The binder covers a surface of helices and loops on LivF, the ATP-binding protein of a bacterial high-affinity branched-chain amino acid transporter. Nonpolar side chains share this patch with several arginines and a few acidic residues. The binder is a nanobody that meets it with all three CDR loops and part of its framework. All structures and binding outcomes here are computed, not measured.

Target sequence: MLSVTDLTVHHGRVAAVQGLSLDVREGEFVGLVGHNGAGKTTTLMTIVGAYRPTSGSVGFDGRDLTRLSPDRILRAGVSMVPEGRRIFGRLSVGENLKIGAICRRERRQVDEDLDRMLERFPVLKKTWHKPGAQLSGGEQQQLAIARALLASPRLLLLDEPTLGLAPLMVDRVFDILEQLHAEGLTILLVEQNAARTIEVADRTYVLRTGGRVQFHGTSEELAAMGDFESAYIGMG

Starting nanobody, numbered sequentially and not by an antibody scheme: EVQLVESGGGLVQPGRSLTLSCAASGFKSSHDIYGWYRQAPGKQRELVAAIFSDLDIYADSVKGRFTISRDNAKNSIYLQMNSLRPEDTALYYCAALFFFIAFEYWGQGTQVTVSS

Structure prediction before any mutation:
């Protein structure tokens, strides 16, 4: 489904991502983990067309996304939950959700999907008229996920969706992602905390400083690497 | 610096038309969502129309009467408002929403009053 090949991305003269390759198969839940500054956010922002790569390519179901604008990538079926929730604080919950569906033309189907979304996230129905800024951080995160899902994506990208959340809300976010995956959604999850991501993902890519893939594997394969935690956490 | 300046508001009779303009400056991105929002006295701000590249959405209350458009050469966003009704009376805001990092920039607003 997604194929990132030899991706290199610069911020000014600094290479944030260097020769990064990864793939995500349809229906797969893939983790991307690494320390802050390892190129995780840069990789996602390049996939969605917010950044232009210096070199390399991004493919999606045989289509080259590398030079497409973000609106075309969204229409191709790639949606993102950005770091820091990034809901529109002055817009109501309902208005934030409607913006999520801007790429869609079929009004009846959007209304049906919205109803299902409010069933999945009952707090959004309760707070429909509230400005996004009045929601708690956990409620804002649910809104951000729901908004991204209203684009009816085939691939959902998430950038550290549990950052700064209380433990119960972290559990809630992972439960939501596992449910979505069980329903057939393809997911690429960026997290700093490797342990929980590896536990839920089918495969995980581990980035090192400089935006390079250090290694990747299934949860079982990574657990079988006796030095994995030492190598990743730097304890060895 | 990002700036949005609305113009074209005024007093009009029911059934008439009005065109709002929004001049945008300081943007370097082609992937912004531009929108028109309105706030009537004592009410919350509501979305009227939004445009993202060649995609647009409208509030149900204005479908078929209002049209949003963008002129990239002038870096301007327009709202053509036809068949105006008294309930369209509001302060109309132009906004730029940067979808993936969720920046929001708002203009000062332009008043539209529909009354006989």
């Amino acid at each position: 489904m997604l194929s990132v090949t030899d991706l290199t991305v610069h911020h000014g003269r600094v290479a944030a991502v260097q020769g990064l390759s990864l793939d995500v198969r349809e229906g797969e839940f893939v983790g991307l983990v690494g320390h802050n500054g390892a190129g995780k956010t840069t990789t996602l922002m390049t996939i969605v067309g917010a950044y232009r790569p210096t070199s390399g390519s991004v493919g999606f179901d045989g289509r080259d996304l590398t030079r497409l604008s973000p609106d075309r990538i969204l229409r191709a079926g790639v949606s993102m939950v950005p770091e820091g929730r990034r809901i529109f604080g002055r817009l109501s919950v309902g208005e934030n959700l409607k913006i999520g569906a801007i790429c869609r033309r079929e009004r009846r189907q959007v209304d049906e999907d919205l109803d299902r979304m409010l069933e999945r996230f009952p707090v959004l129905k309760k707070t429909w008229h509230k400005p996004g800024a009045q929601l708690s951080g956990g409620e804002q995160q649910q809104l951000a996920i729901a908004r991204a899902l209203l684009a009816s994506p085939r691939l959902l990208l998430l950038d550290e969706p549990t950052l700064g959340l209380a433990p119960l809300m972290v559990d809630r976010v992972f439960d939501i992602l596992e449910q979505l995956h069980a329903e057939g959604l393809t997911i690429l999850l960026v997290e700093q905390n490797a342990a929980r991501t590896i536990e839920v993902a089918d495969r995980t890519y581990v980035l090192r400083t400089g935006g390079r893939v250090q290694f990747h594997g299934t949860s079982e394969e990574l657990a079988a690497m006796g030095d994995f935690e030492s190598a990743y956490i730097g304890m060895g | 610096e990002v700036q949005l300046v609305e113009s074209g508001g005024g007093l009009v009779q029911p059934g008439r038309s009005l065109t709002l303009s929004c001049a945008a400056s300081g943007f370097k991105s082609s992937h912004d969502i531009y929108g028109w929002y309105r706030q009537a006295p004592g009410k919350q701000r509501e979305l009227v129309a939004a445009i993202f590249s060649d995609l647009d959405i409208y509030a149900d209350s204005v479908k078929g009467r209002f049209t949003i458009s963008r002129d990239n050469a002038k870096n301007s966003i327009y709202l053509q408002m036809n068949s105006l009704r008294p309930e369209d009376t509001a302060l109309y805001y132009c906004a730029a929403l940067f979808f993936f990092i969720a920046f929001e920039y708002w203009g000062q607003g332009t008043q539209v009053t529909v009354s006989s």

Each design is compared with the parent sequence, the best one so far. The first changes Leu55 to Asn in CDR2 and is more likely to bind, by the model. Leucine rests against target Arg75 and Cys103, whereas asparagine keeps the cysteine contact and hydrogen-bonds to the arginine. An amide probably suits this charged neighbor better, and Asn55 is carried forward.

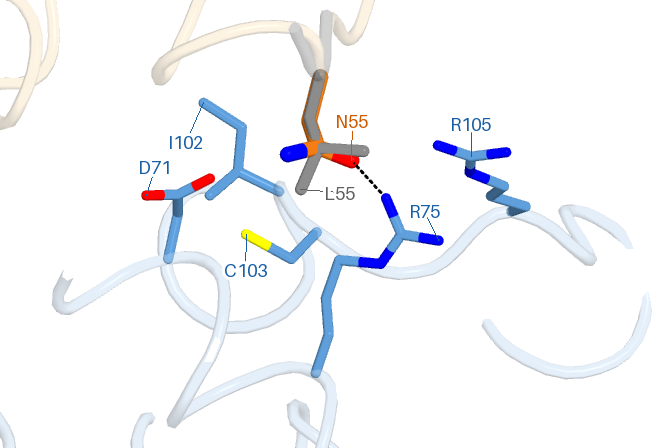
Leu55 to Asn, with the old side chain gray, the new one orange, and target residues including Arg75 and Cys103 blue. Here and below, any dashes link polar atoms that lie close in one sampled model; some don't hold up in repeat predictions, and the text doesn't count them.

Phe100 to Ser and Ala102 to Gly, both in CDR3, make binding far more likely in the model. Phenylalanine spans target Met45, Val48, Ala50 and Pro70, of which serine keeps only Val48, and glycine eases away from target Arg86. Framework Gln44 and Arg45 gain contacts with target Pro131 and Arg90, respectively. A slimmer loop may let the nanobody seat better, though neither mutation can be credited alone. Both join the parent sequence.

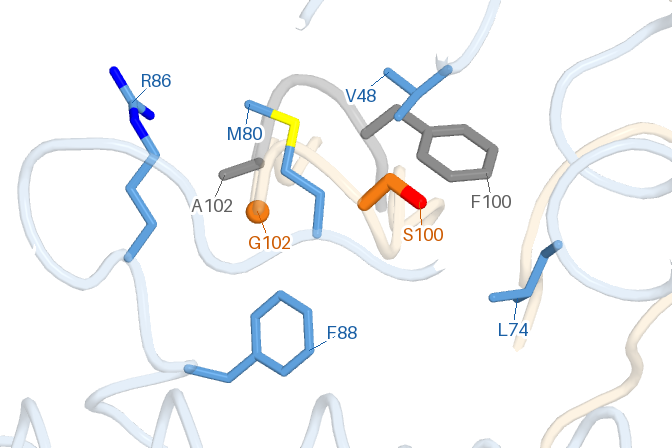
Phe100 to Ser and Ala102 to Gly near target Val48 and Arg86, with the old binder overlaid on the new pose.

With Ser53 to Trp in CDR2, the model finds the nanobody far less likely to bind. Serine only grazes target Asp71 and Arg75, while tryptophan lies against target Ser69, Pro70 and Asp71. Neighboring binder Phe52 loses target Leu74 and Arg75, suggesting that the large ring displaces useful packing.

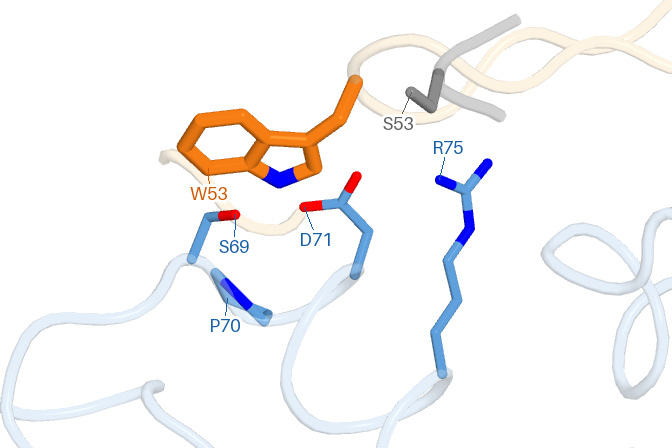
Ser53 to Trp beside target Ser69, Pro70 and Asp71.

A design pairing Phe52 to Trp with Asp54 to Leu in CDR2 is much less likely to bind, by the model. Tryptophan retains the phenylalanine's contacts except target Arg75, and leucine gives up salt bridges to target Arg75 and Arg105. Either the added bulk or the lost charge could be responsible.

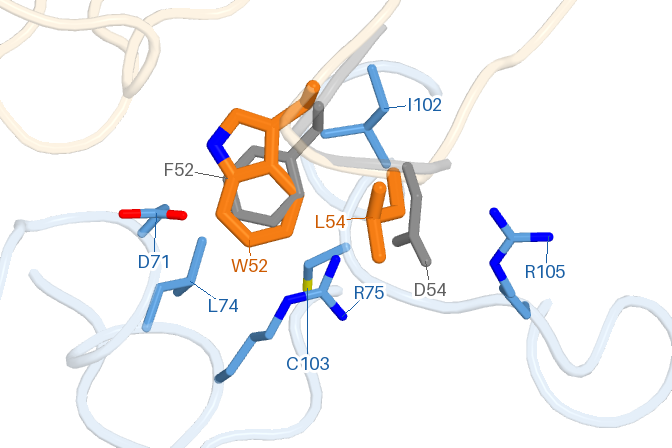
Phe52 to Trp and Asp54 to Leu among target Leu74, Arg75, Ile102 and Arg105.

Ala50 to Phe in CDR2, together with Phe98 to Leu in CDR3, leaves predicted binding far less likely. Binder position 50 still only brushes target Ile102, while Leu98 abandons the ring's contacts with target Ala50 and Pro70. Binder Asp54 also loses its salt bridge to target Arg75, so the disturbance appears to spread.

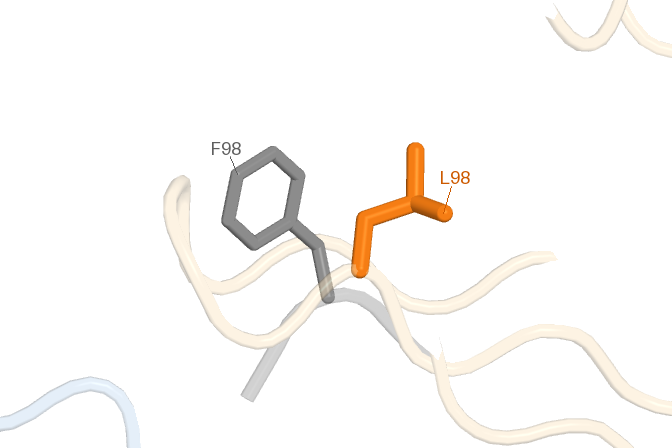
Phe98 to Leu, with the old binder overlaid on the new pose and no target residue near enough to draw.

Changing Asp54 to Glu in CDR2 and Phe99 to Leu in CDR3 yields a design the model considers more likely to bind. Glutamate keeps the salt bridge to target Arg105 but not Arg75. Leucine stays against target Gly100 and Arg147 and exchanges target Leu74 and Ile99 for Phe88. It may fit more comfortably than the ring, but the contacts do not reveal which mutation helps. Both are carried forward.

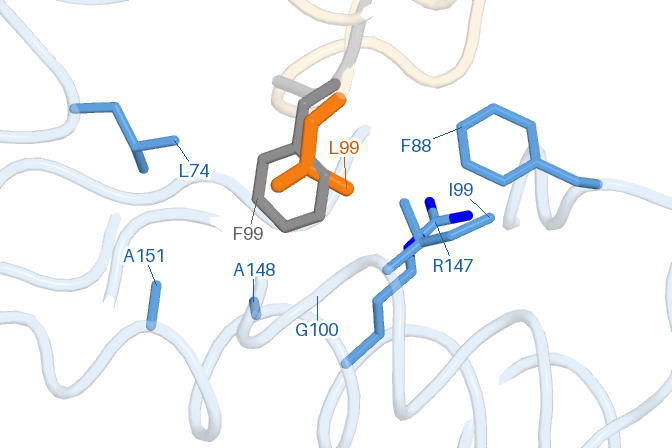
Phe99 to Leu among target Phe88, Ile99, Gly100 and Arg147.

After Ile33 to Val in CDR1, modelled binding is about as likely as before. Both side chains reach target Ile102, so the extra carbon seems dispensable. The parent sequence keeps isoleucine.

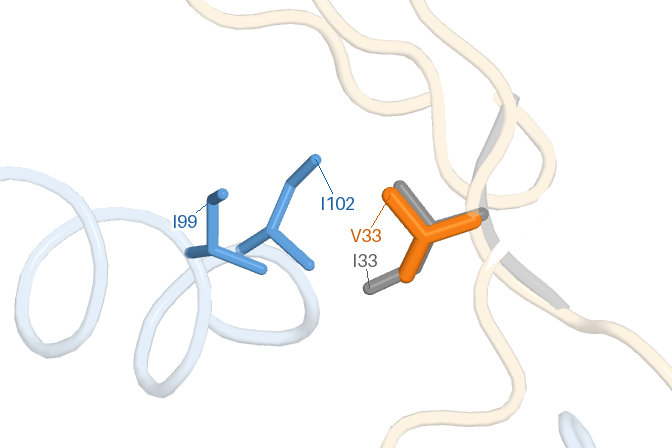
Ile33 to Val near target Ile99 and Ile102.

Phe103 to Val in CDR3 leaves the predicted likelihood of binding essentially unchanged. The ring leans on target Arg86, which valine hardly reaches, implying that this contact contributes little. The mutation is not retained.

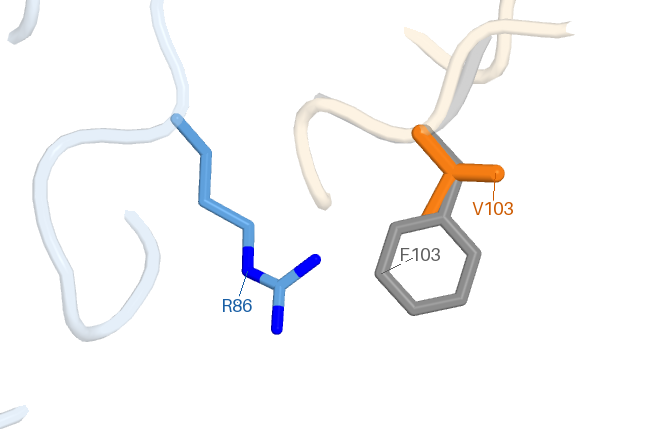
Phe103 to Val beside target Arg86.

Combining Ile33 to Ala in CDR1 with Asn55 to Tyr in CDR2 makes the nanobody far less likely to bind, by the model. Alanine falls short of target Ile102. Tyrosine still hydrogen-bonds to target Arg75 but loses asparagine's hydrogen bonds to the target backbone at Ile102, Cys103 and Arg104. Both losses are plausible causes.

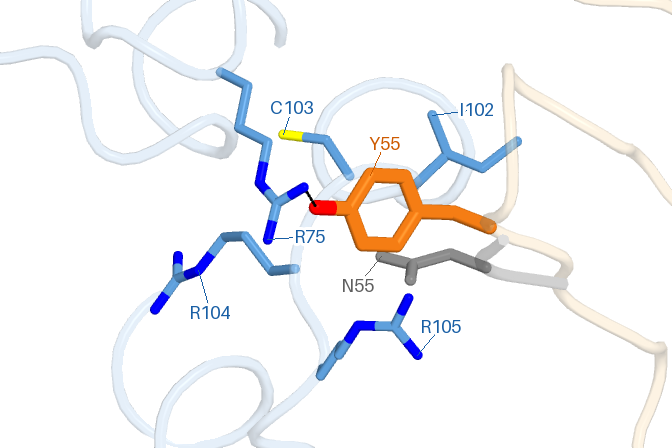
Asn55 to Tyr with target Arg75 and Ile102 through Arg105.

Phe52 to Asn in CDR2 gives a design predicted to be less likely to bind. The ring touches target Asp71, Leu74, Arg75, Ile102 and Cys103, and asparagine retains only Ile102. A small polar group apparently cannot bridge the target's helix and loop in the same way.

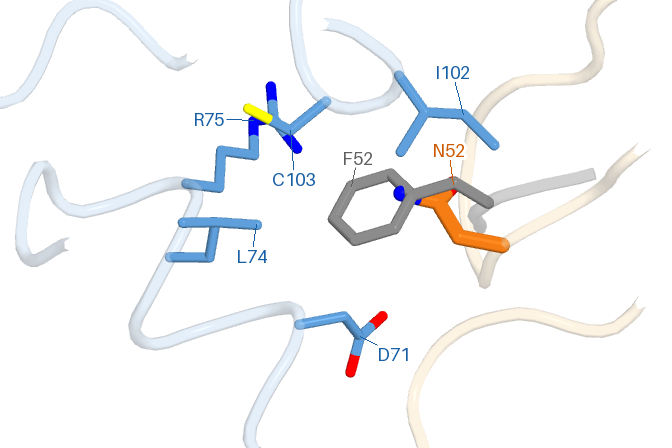
Phe52 to Asn amid target Asp71, Leu74, Arg75, Ile102 and Cys103.

When Ala50 to Tyr in CDR2 accompanies Leu99 to Asp in CDR3, the model rates binding much less likely. Tyrosine reaches target Ile99 and Ile102 more fully than alanine, but aspartate loses leucine's hold on target Phe88, Gly100 and Arg147. Burying a carboxylate there may be costly despite the arginine, although the tyrosine could also be at fault.

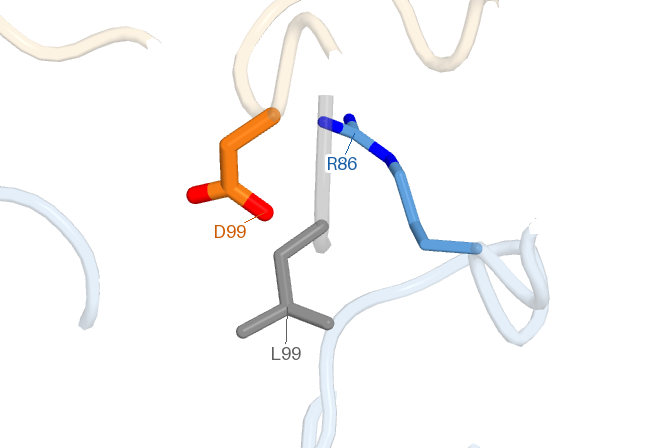
Leu99 to Asp near target Arg86, with the old binder overlaid on the new pose.

Ser53 to Gln in CDR2 plus Phe98 to His in CDR3 is about as likely to bind as the parent sequence, by the model. Glutamine turns serine's faint contacts with target Asp71 and Arg75 into hydrogen bonds, while histidine lets go of target Ala50 and Pro70. A gain may offset a loss, and neither mutation is kept.

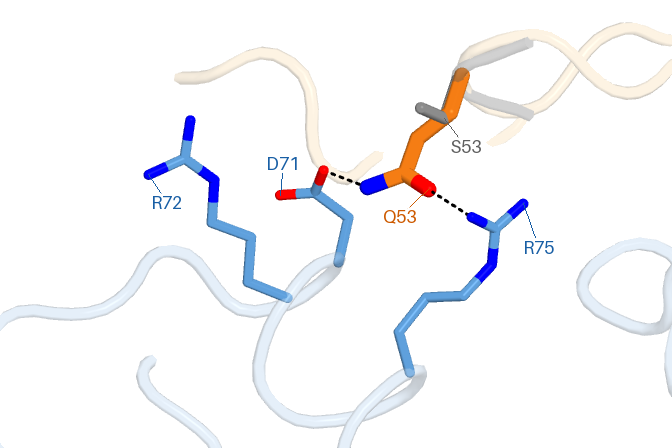
Ser53 to Gln beside target Asp71, Arg72 and Arg75.

Mutating Gly102 to Glu in CDR3 makes computed binding far less likely. Glycine sits lightly beside target Pro82, Arg86, Phe88 and Arg147. Glutamate presses against that Arg86 without a salt bridge, and binder Asp32, Phe52 and Phe98 all lose contacts. The loop probably needs glycine's small size or flexibility.

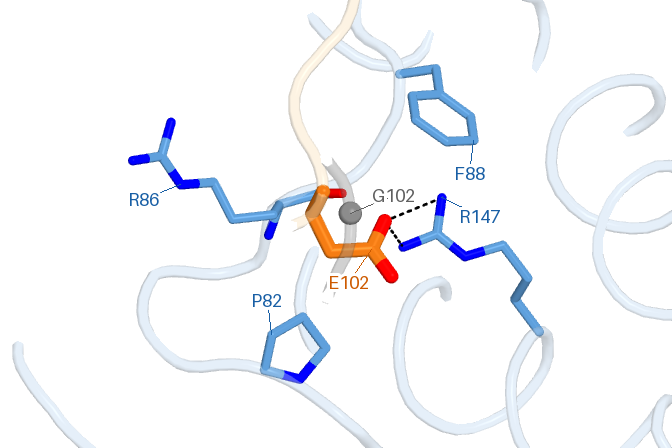
Gly102 to Glu among target Pro82, Arg86, Phe88 and Arg147.

For Ile33 to Val in CDR1 with Ile57 to Leu in CDR2, the model finds binding neither clearly more nor less likely. Valine again holds target Ile102, and leucine keeps target Ile99 and Ile102 while adding Lys98. Similar aliphatic groups seem interchangeable here, and the parent sequence stands.

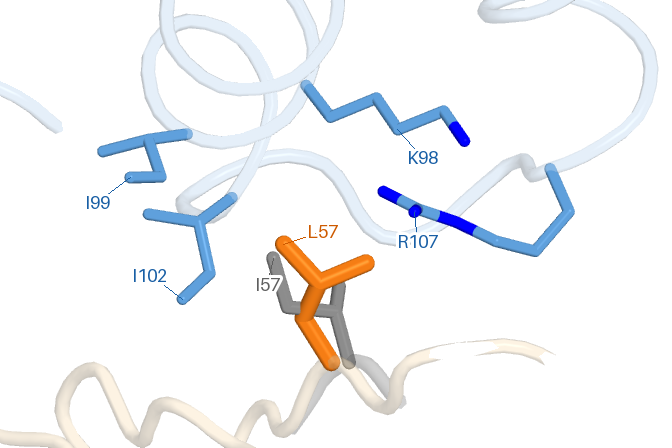
Ile57 to Leu near target Lys98, Ile99 and Ile102.

Ser30 to Ile in CDR1 and Glu54 to Tyr in CDR2 make little difference to the modelled likelihood of binding. Isoleucine loosens serine's contact with target Pro70, and tyrosine forfeits the salt bridge to target Arg105, which therefore appears nonessential. Neither is adopted.

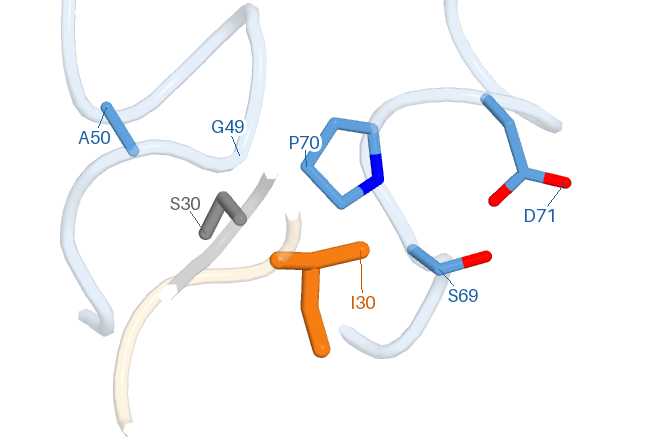
Ser30 to Ile near target Ala50 and Pro70.

With Ser30 to Leu in CDR1 and Leu97 to Gln in CDR3, predicted binding remains roughly as likely. Binder position 30 moves from target Pro70 to target Ala50, and glutamine keeps target Phe88 but loses Ile99. Both positions look tolerant, and the parent sequence is unchanged.

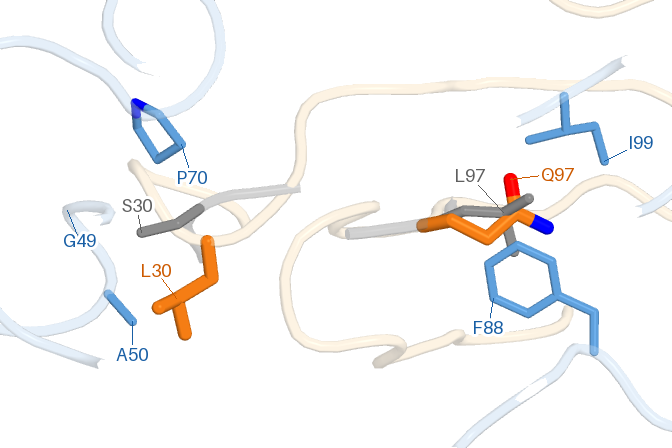
Ser30 to Leu and Leu97 to Gln with target Ala50, Pro70, Phe88 and Ile99.

Ala50 to Val in CDR2 and Ile101 to Leu in CDR3 produce a design far less likely to bind, by the model. Valine fits closer against target Ile102. Leucine shifts to target Ala50, losing isoleucine's contact with target Met45 and its backbone hydrogen bond to target Arg86. Crowding by valine or a displaced CDR3 could explain the result.

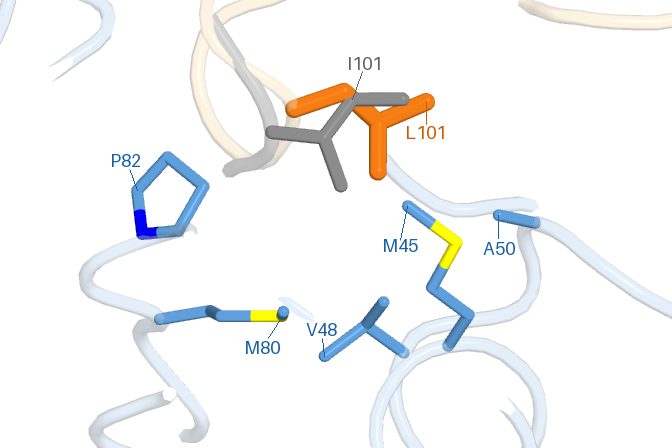
Ile101 to Leu near target Met45, Val48 and Ala50.

The best design overall combines Asp54 to Glu, Leu55 to Asn, Phe99 to Leu, Phe100 to Ser and Ala102 to Gly. By the model, it is far more likely to bind than the starting nanobody, and its interface is predicted with confidence.

Final sequence: EVQLVESGGGLVQPGRSLTLSCAASGFKSSHDIYGWYRQAPGKQRELVAAIFSENDIYADSVKGRFTISRDNAKNSIYLQMNSLRPEDTALYYCAALFLSIGFEYWGQGTQVTVSS

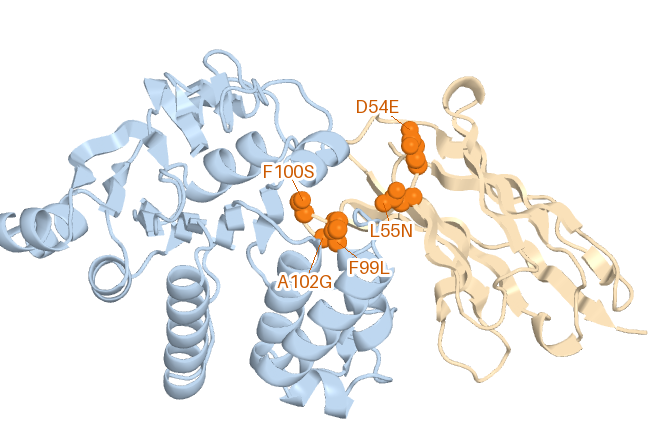
The final complex, with the target pale blue, the binder pale orange and the mutated side chains as orange spheres.

Against this surface, the predictions favor a CDR2 that combines packing with hydrogen bonding. Binder Phe52 spans the target from Leu74 to Ile102, and binder Asn55 engages target Arg75 and the nearby loop backbone. Single mutations support both choices. In CDR3, they favor small residues at 100 and 102 among nonpolar Phe98, Leu99 and Ile101, although only Gly102 is tested alone. Aliphatic side chains at binder 33 and 57 cover target Ile102, while framework Tyr37 and Trp106, which are never varied, meet target Leu91 and Arg90.

Binder positions 30, 54, 97 and 103 tolerate some change. The predictions disfavor tryptophan at 53, asparagine at 52 and glutamate at 102. Every design that enlarges binder Ala50 also fares much worse, always alongside another mutation, so alanine is the cautious choice. Overall, they favor compact side chains that preserve the surrounding contacts over bulky ones that add contacts at their neighbors' expense.